Scientist: The target is a PAS domain-containing protein from Alphaproteobacteria, possibly just one domain of it: MTISKVPARVGDVATRLRHESSRVIFAYWLSLNDGRLPDYKLWDPIAVPKLMPWCTIVERGGETGFQLRFAGTAVCDFYGEEMTGQAIGGRMDEQARAYYFDGLEEVLTRPCACFMTMQARSKNGRDCLFESLSLPLANADGKSFRIMNHQVIIEEVTYGETKSRFALPDITEWIDIGAGVPDD

The starting minibinder is: MKKDVKLNKKEKEAVRKKFDVLEFKIAVIRFKADSDELNPEEKKAEAELRKKMEEIREIYPSVFER

Backbone model:
């Protein structure tokens, strides 16, 4: 009995990612366990050293329920603060936070992957649109427990046009890694 | 000296590369740690790396301007 190691939907995702660095990160993650949930220890920063500054690792914990195990320096520079070890979502609008956390729950618990767009404002008042990729990682027991996120600026917005510091994140696509995707 | 050092493009790239190597080492610590909490040696190693990164930001702020 021979089964395809990469679901057809996963194989098409690279054509819909807008930025090359998103494609590189996704291809690397796919390589770790043939498009299925990989063990966290298989991720080796040496494979993607130039992309790690824009990576974060999310895990359960902290006062909001999710915290950053790791925040790359480019992410920290963008917001103007060291974020490693800190809880996520304290600076988000309540509705945007709820939507984002529902997404994190799906990535961890189904599990599945996703990519989205997210608008954020830098420490210097620069509004940027990000392409963000969320990829689950398993513990030694094979259970999803951490999320590798990568983000990259795909567009900068004109000053003075933003009505709020953070826009609602918009899930562009759920990625089936063997356990299906949300029907919504 | 705590004065911003004037650098050409090649020198800025070298400083940025040094800075990125330090962050890379922190990432390795965080990915390879056996437990959710870093042990005392891992915490100390990360703190030393972050101190060096902070020193670089203080000496060469123009490398990080946007």
């Amino acid at each position: 009995m021979t089964i395809s190691k990469v679901p057809a939907r996963v194989g098409d995702v690279a054509t819909r990612l807008r930025h090359e660095s998103s494609r590189v990160i996704f291809a690397y993650w796919l390589s770790l366990n043939d498009g299925r949930l990989p063990d966290y220890k298989l991720w080796d920063p040496i494979a993607v050293p130039k992309l790690m500054p824009w990576c974060t690792i999310v895990e359960r914990g902290g006062e909001t329920g999710f915290q950053l195990r790791f925040a790359g320096t480019a992410v920290c520079d963008f917001y103007g603060e060291e974020m490693t070890g800190q809880a996520i979502g304290g600076r988000m609008d309540e509705q945007a936070r709820a939507y984002y956390f529902d997404g994190l729950e799906e990535v961890l618990t189904r599990p599945c992957a996703c990519f989205m767009t997210m608008q954020a404002r830098s420490k210097n008042g620069r509004d940027c649109l990000f392409e963000s990729l969320s990829l689950p990682l398993a513990n030694a027991d094979g259970k999803s427990f951490r999320i590798m996120n990568h983000q990259v600026i795909i567009e900068e917005v004109t000053y003075g046009e933003t009505k709020s510091r953070f826009a609602l994140p918009d899930i562009t696509e759920w990625i089936d890694i063997g356990a299906g995707v949300p029907d919504d | 000296m705590k004065k911003d050092v004037k650098l050409n493009k090649k020198e800025k790239e070298a400083v940025r590369k040094k800075f990125d190597v330090l962050e890379f080492k922190i990432a390795v610590i965080r990915f390879k740690a056996d437990s959710d909490e870093l042990n005392p040696e891992e915490k100390k190693a990360e703190a030393e790396l972050r101190k060096k990164m902070e020193e670089i930001r203080e000496i060469y702020p123009s490398v990080f301007e946007r």

Colleague: All structures and effects on binding here are a model's predictions, not measurements.

Scientist: What do V28W and F31W do together in the binder's first helix?

Colleague: The variant underperforms in silico. In the parent sequence, Val28 rests on the target's Pro45, while Phe31 nestles among the target's Tyr40, Trp43, Pro45, Ile57 and Met148. The variant cannot be placed reliably. Two tryptophans may overfill this hydrophobic site, though neither can be blamed individually.

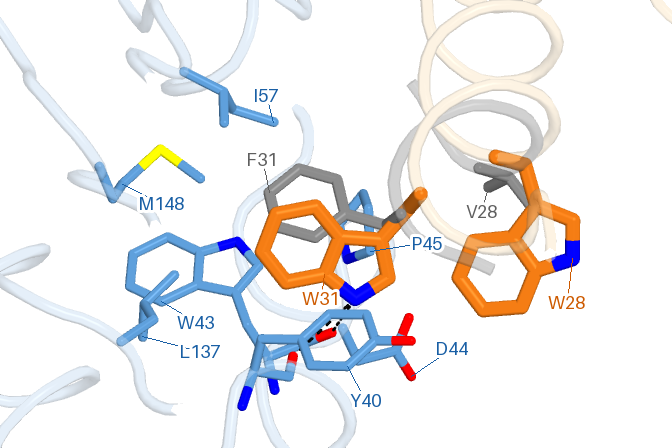
V28W and F31W near target Tyr40, Trp43 and Pro45, with old side chains gray, new ones orange and target residues blue. Throughout, dashed lines are the polar contacts of just the one model drawn; the text follows the consensus of the predictions, so the two can differ.

Scientist: And F24E, in the same helix?

Colleague: It ranks about the same. Binder Phe24 covers the target's Pro45, Ile46 and Pro49. Glutamate keeps only Ile46, which binder Val28 now also reaches. The aromatic ring seems dispensable.

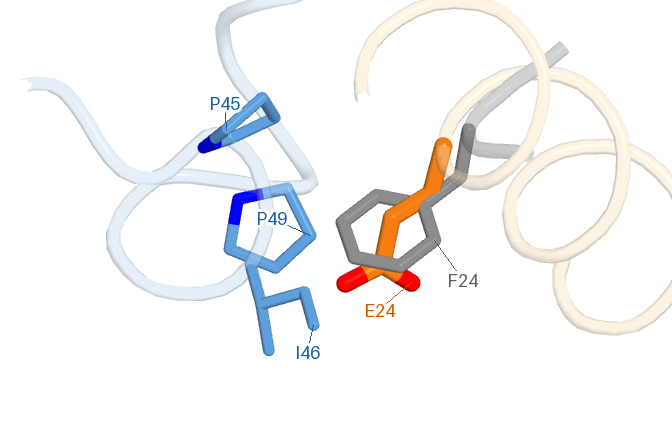
F24E beside target Pro45, Ile46 and Pro49.

Scientist: What about its neighbor, with E23Y?

Colleague: That is predicted to be tolerated. Binder Glu23 lies against the target's Phe70, Gly72 and Thr73, hydrogen-bonding to Thr73. Tyrosine keeps that packing but bonds instead to the target's Glu82, Thr84 and Ala71 backbone, apparently an even trade. The parent sequence stays.

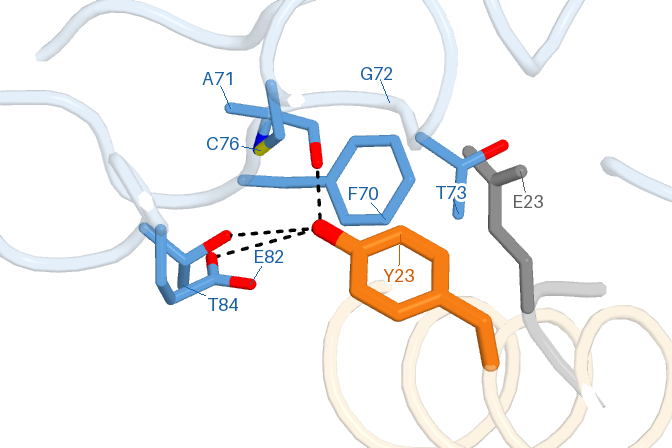
E23Y with target Phe70, Ala71, Thr73, Glu82 and Thr84.

Scientist: How does R16V fare, earlier in that helix?

Colleague: Its rank hardly moves. Binder Arg16 only grazes the target's Thr73 and Asp77, so the shorter valine, which makes no lasting contact, probably gives up little.

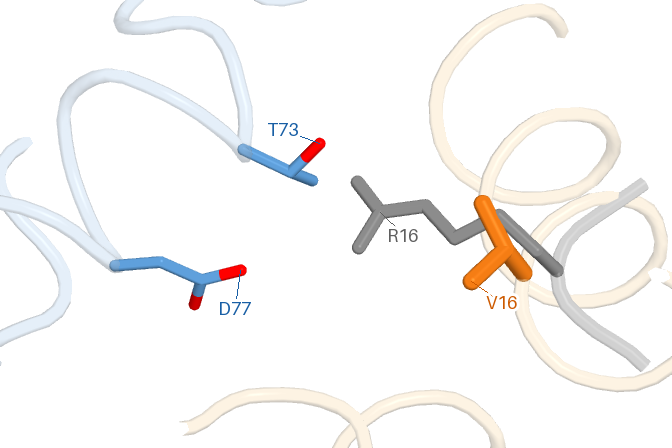
R16V near target Thr73 and Asp77.

Scientist: And S35D, in the loop between the binder's helices?

Colleague: It is predicted to be neutral. Binder Ser35 makes a backbone hydrogen bond with the target's Arg69. Aspartate only brushes that arginine and forms no salt bridge, despite its complementary charge.

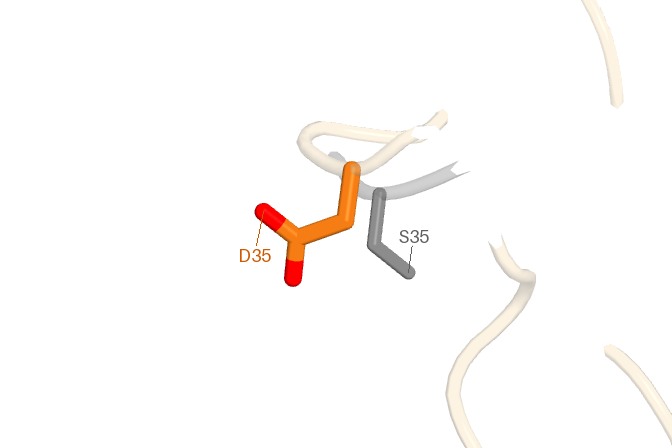
S35D, with no target residue close enough to be drawn.

Scientist: What happens with E46A and R57S in the second helix?

Colleague: The pair is predicted to impair binding. Binder Glu46 has no stable contact, but Arg57 forms a salt bridge with the target's Asp77, which serine cannot replace. That loss may explain why no dependable pose emerges, although E46A could contribute.

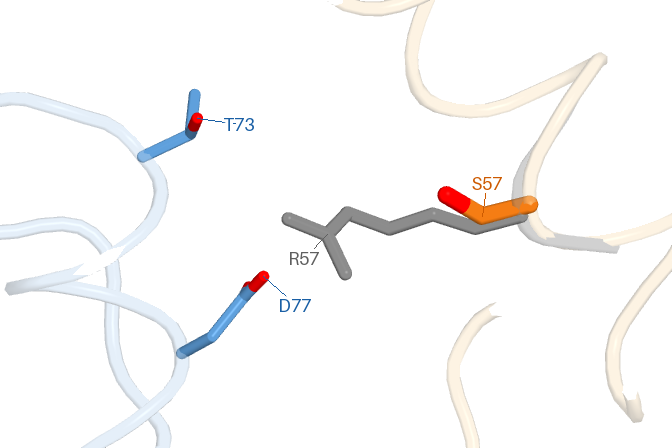
R57S near target Thr73 and Asp77, with the variant overlaid on the parent's pose.

Scientist: What if the loop replacement D34Y is combined with R57D?

Colleague: This variant ranks worse. In the parent sequence, Asp34 pairs with the target's Lys41, and Arg57 with its Asp77. The replacements remove both charge pairings and would put an acid opposite Asp77. Either could matter, and the variant's placement is uncertain.

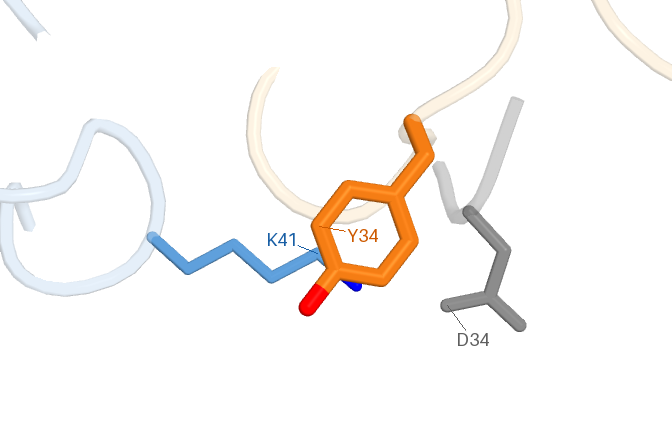
D34Y near target Lys41, with the variant overlaid on the parent's pose.

Scientist: How about R50E in the second helix, with F64W near the binder's end?

Colleague: Together they are predicted to be damaging. Binder Arg50 forms a salt bridge with the target's Glu82, while Phe64 merely skims the target's Asp77. No reliable complex is modelled for the variant. Repulsion from Glu82 is a plausible cause, but the bulkier tryptophan cannot be ruled out.

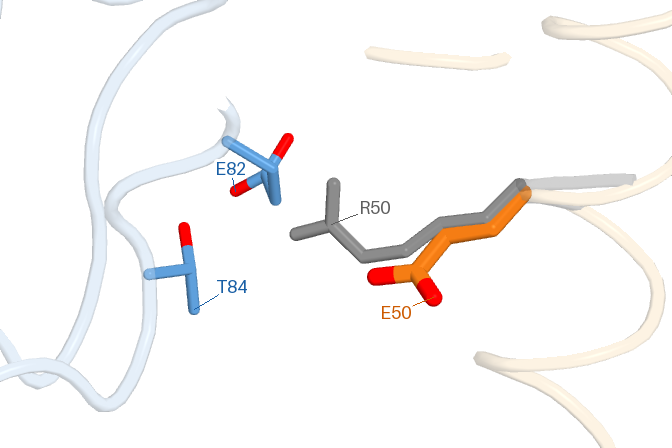
R50E near target Glu82 and Thr84, with the variant overlaid on the parent's pose.

Scientist: What does K32E do, at the end of the first helix?

Colleague: It performs much like the parent sequence in silico. Neither lysine nor glutamate holds a contact with the target there, which probably explains the indifference to charge.

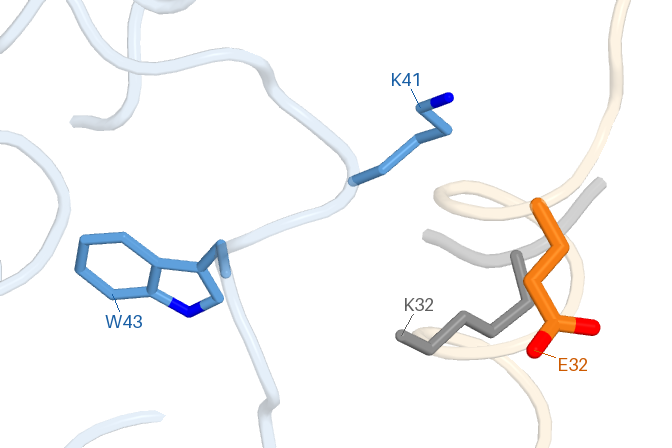
K32E near target Lys41 and Trp43.

Scientist: And L38H, in the binder's connecting loop?

Colleague: The predictions call it tolerated. Histidine loses leucine's faint contact with the target's Arg69. Nearby, binder Asp34 lets go of target Lys41, and binder Asp36 of target Arg69 and Arg146. Meanwhile the binder's Ala33 backbone bonds to Arg146, and its Arg30 meets target Thr84. The loop's contacts seem exchangeable.

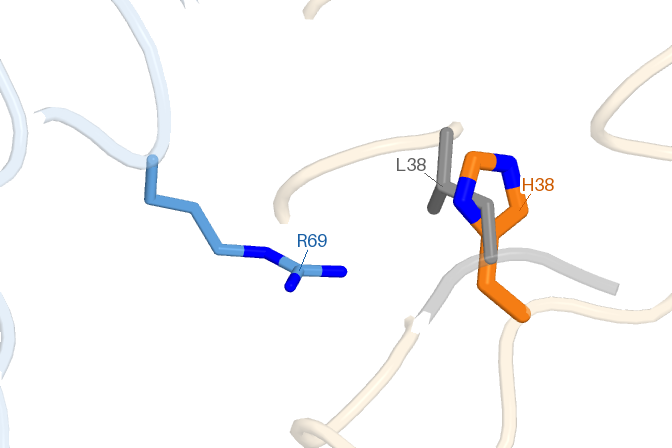
L38H near target Arg69.

Scientist: How do V28H and S35N compare?

Colleague: The pair ranks level with the parent sequence. Histidine has only a glancing contact with the target's Pro45, where valine sat snugly. Asparagine loses the backbone bond to the target's Arg69, just skirting it and Arg146. Neither original contact looks essential.

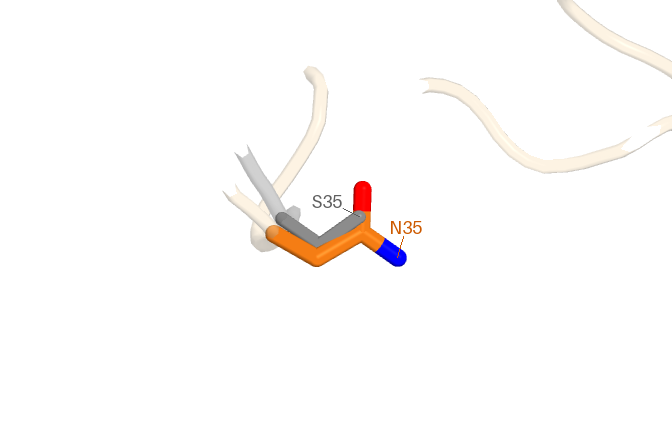
S35N, with no target residue close enough to be drawn.

Scientist: What about F19H, in the first helix?

Colleague: Predicted binding is essentially unchanged. Both rings lean on the target's Thr73, a small, partly polar residue that seems to accept either. The starting design remains the parent sequence.

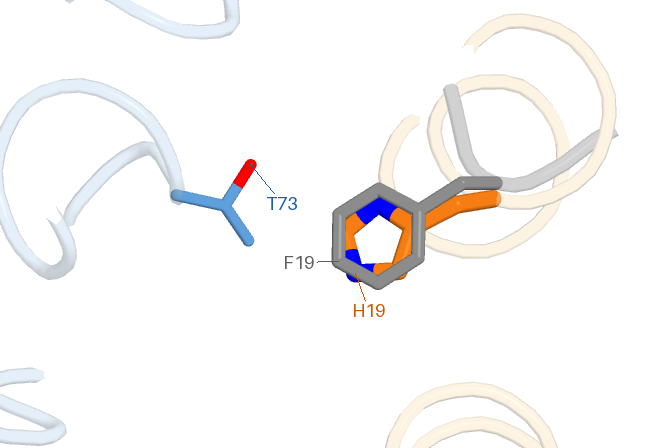
F19H beside target Thr73.

Scientist: And F24Y with E46K, one in each helix?

Colleague: That variant ranks far worse. Tyrosine adds a hydroxyl to the binder ring that lay on the target's Pro45, Ile46 and Pro49, and lysine reverses a charge with no steady target partner. No trustworthy pose results. The hydroxyl might crowd the site, or losing Glu46 might disturb the binder itself, but the contacts don't settle it.

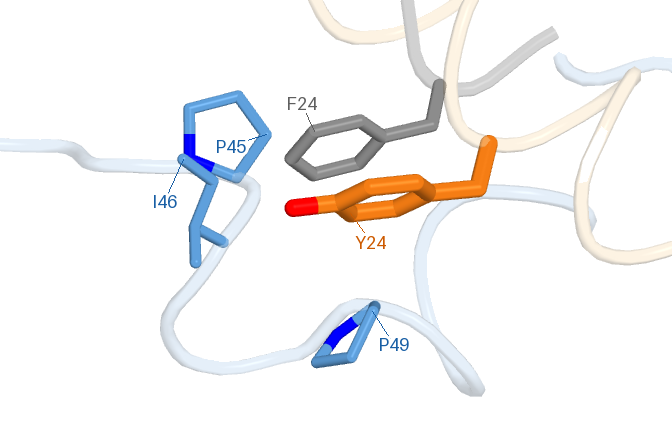
F24Y beside target Pro45, Ile46 and Pro49.

Scientist: What comes of F24N with K32R?

Colleague: This variant outperforms the parent sequence in silico and takes its place. Binder Asn24 gives up the target's Ile46 but keeps Pro45 and Pro49, and its amide hydrogen-bonds to the Pro49 backbone, which phenylalanine's ring cannot do. Arg32 lightly touches the target's Tyr40, where lysine had no partner. Binder Asp36 loses its salt bridge to target Arg146. The new hydrogen bond may help, but the replacements' effects can't be separated.

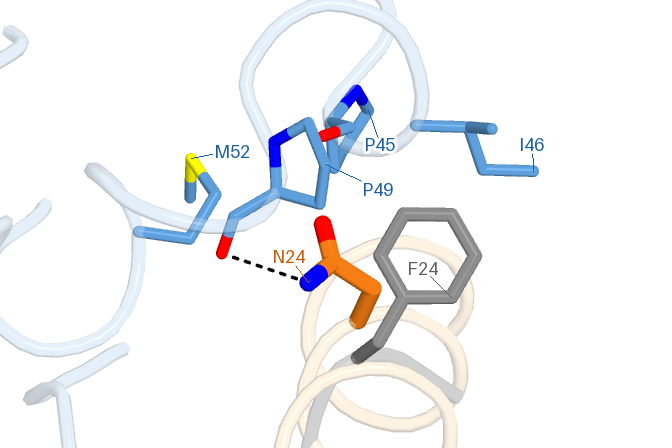
F24N with target Pro45, Ile46, Pro49 and Met52.

Scientist: On that background, what does E23S do?

Colleague: It is predicted to improve binding, so it carries forward too. In the parent sequence, Glu23 lies against the target's Pro53, Phe70, Gly72 and Thr73 and hydrogen-bonds to Thr73. Serine scarcely reaches Phe70 and Thr73, and binder Asn24 loses its packing against target Pro49. However, binder Asp20 now hydrogen-bonds to Thr73, and binder Arg16 forms a salt bridge with target Asp77. Since tyrosine was neutral here earlier, small size may be what helps, letting the helix settle so that neighbors engage.

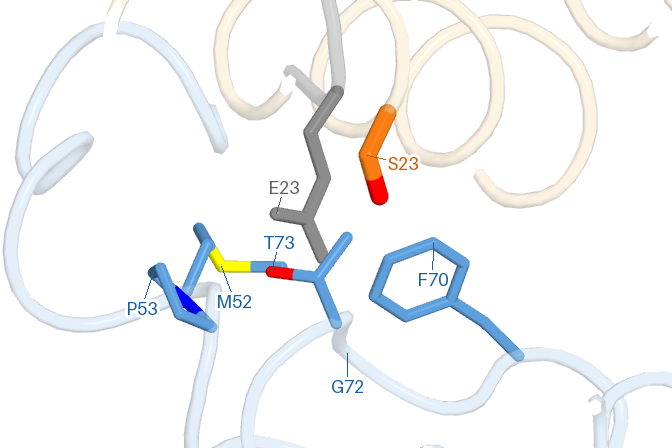
E23S with target Pro53, Phe70, Gly72 and Thr73.

Scientist: And A27L with R32F, both in the first helix?

Colleague: The combination is predicted to be advantageous and is kept. Binder Leu27 retains alanine's contacts with the target's Pro45 and Phe70 and extends to Met52. Arg32, which in the parent sequence now pairs with the target's Asp44, gives way to a phenylalanine resting on Pro45. The binder's Phe31 backbone also gains a bond to target Arg146, while binder Asn24, Ile26 and Val28 lose packing against target Met52, Phe70 and Pro45, respectively. Fuller hydrophobic coverage probably helps, though neither replacement is tested alone.

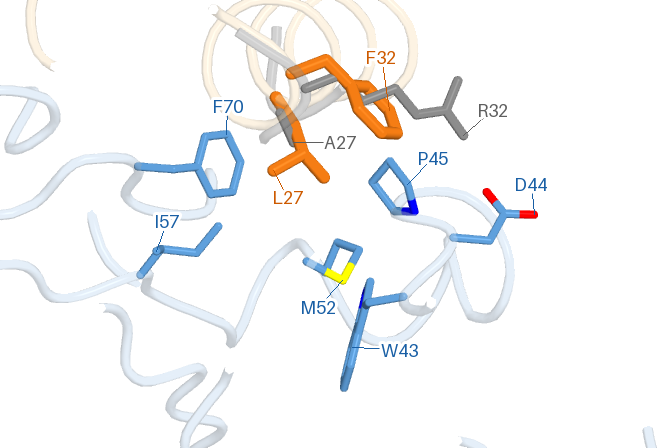
A27L and R32F with target Asp44, Pro45, Met52 and Phe70.

Scientist: Which design comes out best overall?

Colleague: That last variant, which carries E23S, F24N, A27L and K32F relative to the start. It ranks far better than the starting design, and its interface is predicted with confidence.

Its sequence is: MKKDVKLNKKEKEAVRKKFDVLSNKILVIRFFADSDELNPEEKKAEAELRKKMEEIREIYPSVFER

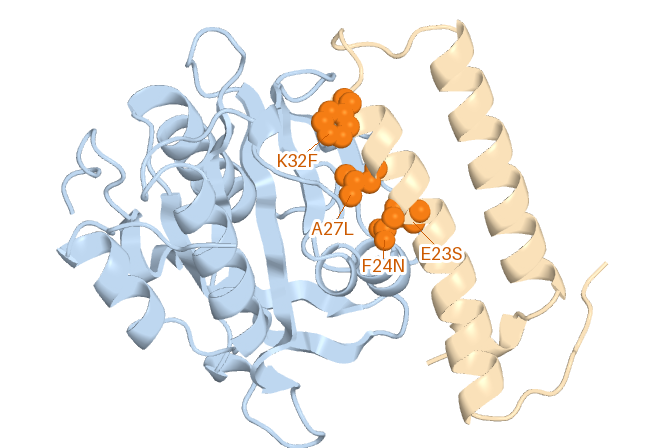
The whole final complex, with the target pale blue, the binder pale orange and side chains that differ from the start as orange spheres.

Scientist: So what does this target want from a binder?

Colleague: The predictions favor a hydrophobic face on the first helix. Binder Phe31 sits among the target's Tyr40, Trp43, Pro45, Ile57 and Leu137, Leu27 spans its Pro45, Met52 and Phe70, and Phe32 covers Pro45. They also favor a small side chain at binder position 23 and accommodate a polar one at 24, although neither holds a steady contact in the final model.

Around that core, binder Arg16 and Arg57 pair with the target's Asp77, and Arg50 with its Glu82. The target's Thr73 takes a ring at binder position 19 and hydrogen bonds from Arg16 and Asp20, while its Arg69 is held by backbone bonds involving binder Arg30, Ser35 and Asp36.

The predictions argue against tryptophans at binder positions 28 and 31 together, F24Y combined with E46K, and giving up the positive charge at 50 or 57. Each of those warnings comes from paired replacements, so the individual causes remain inferences.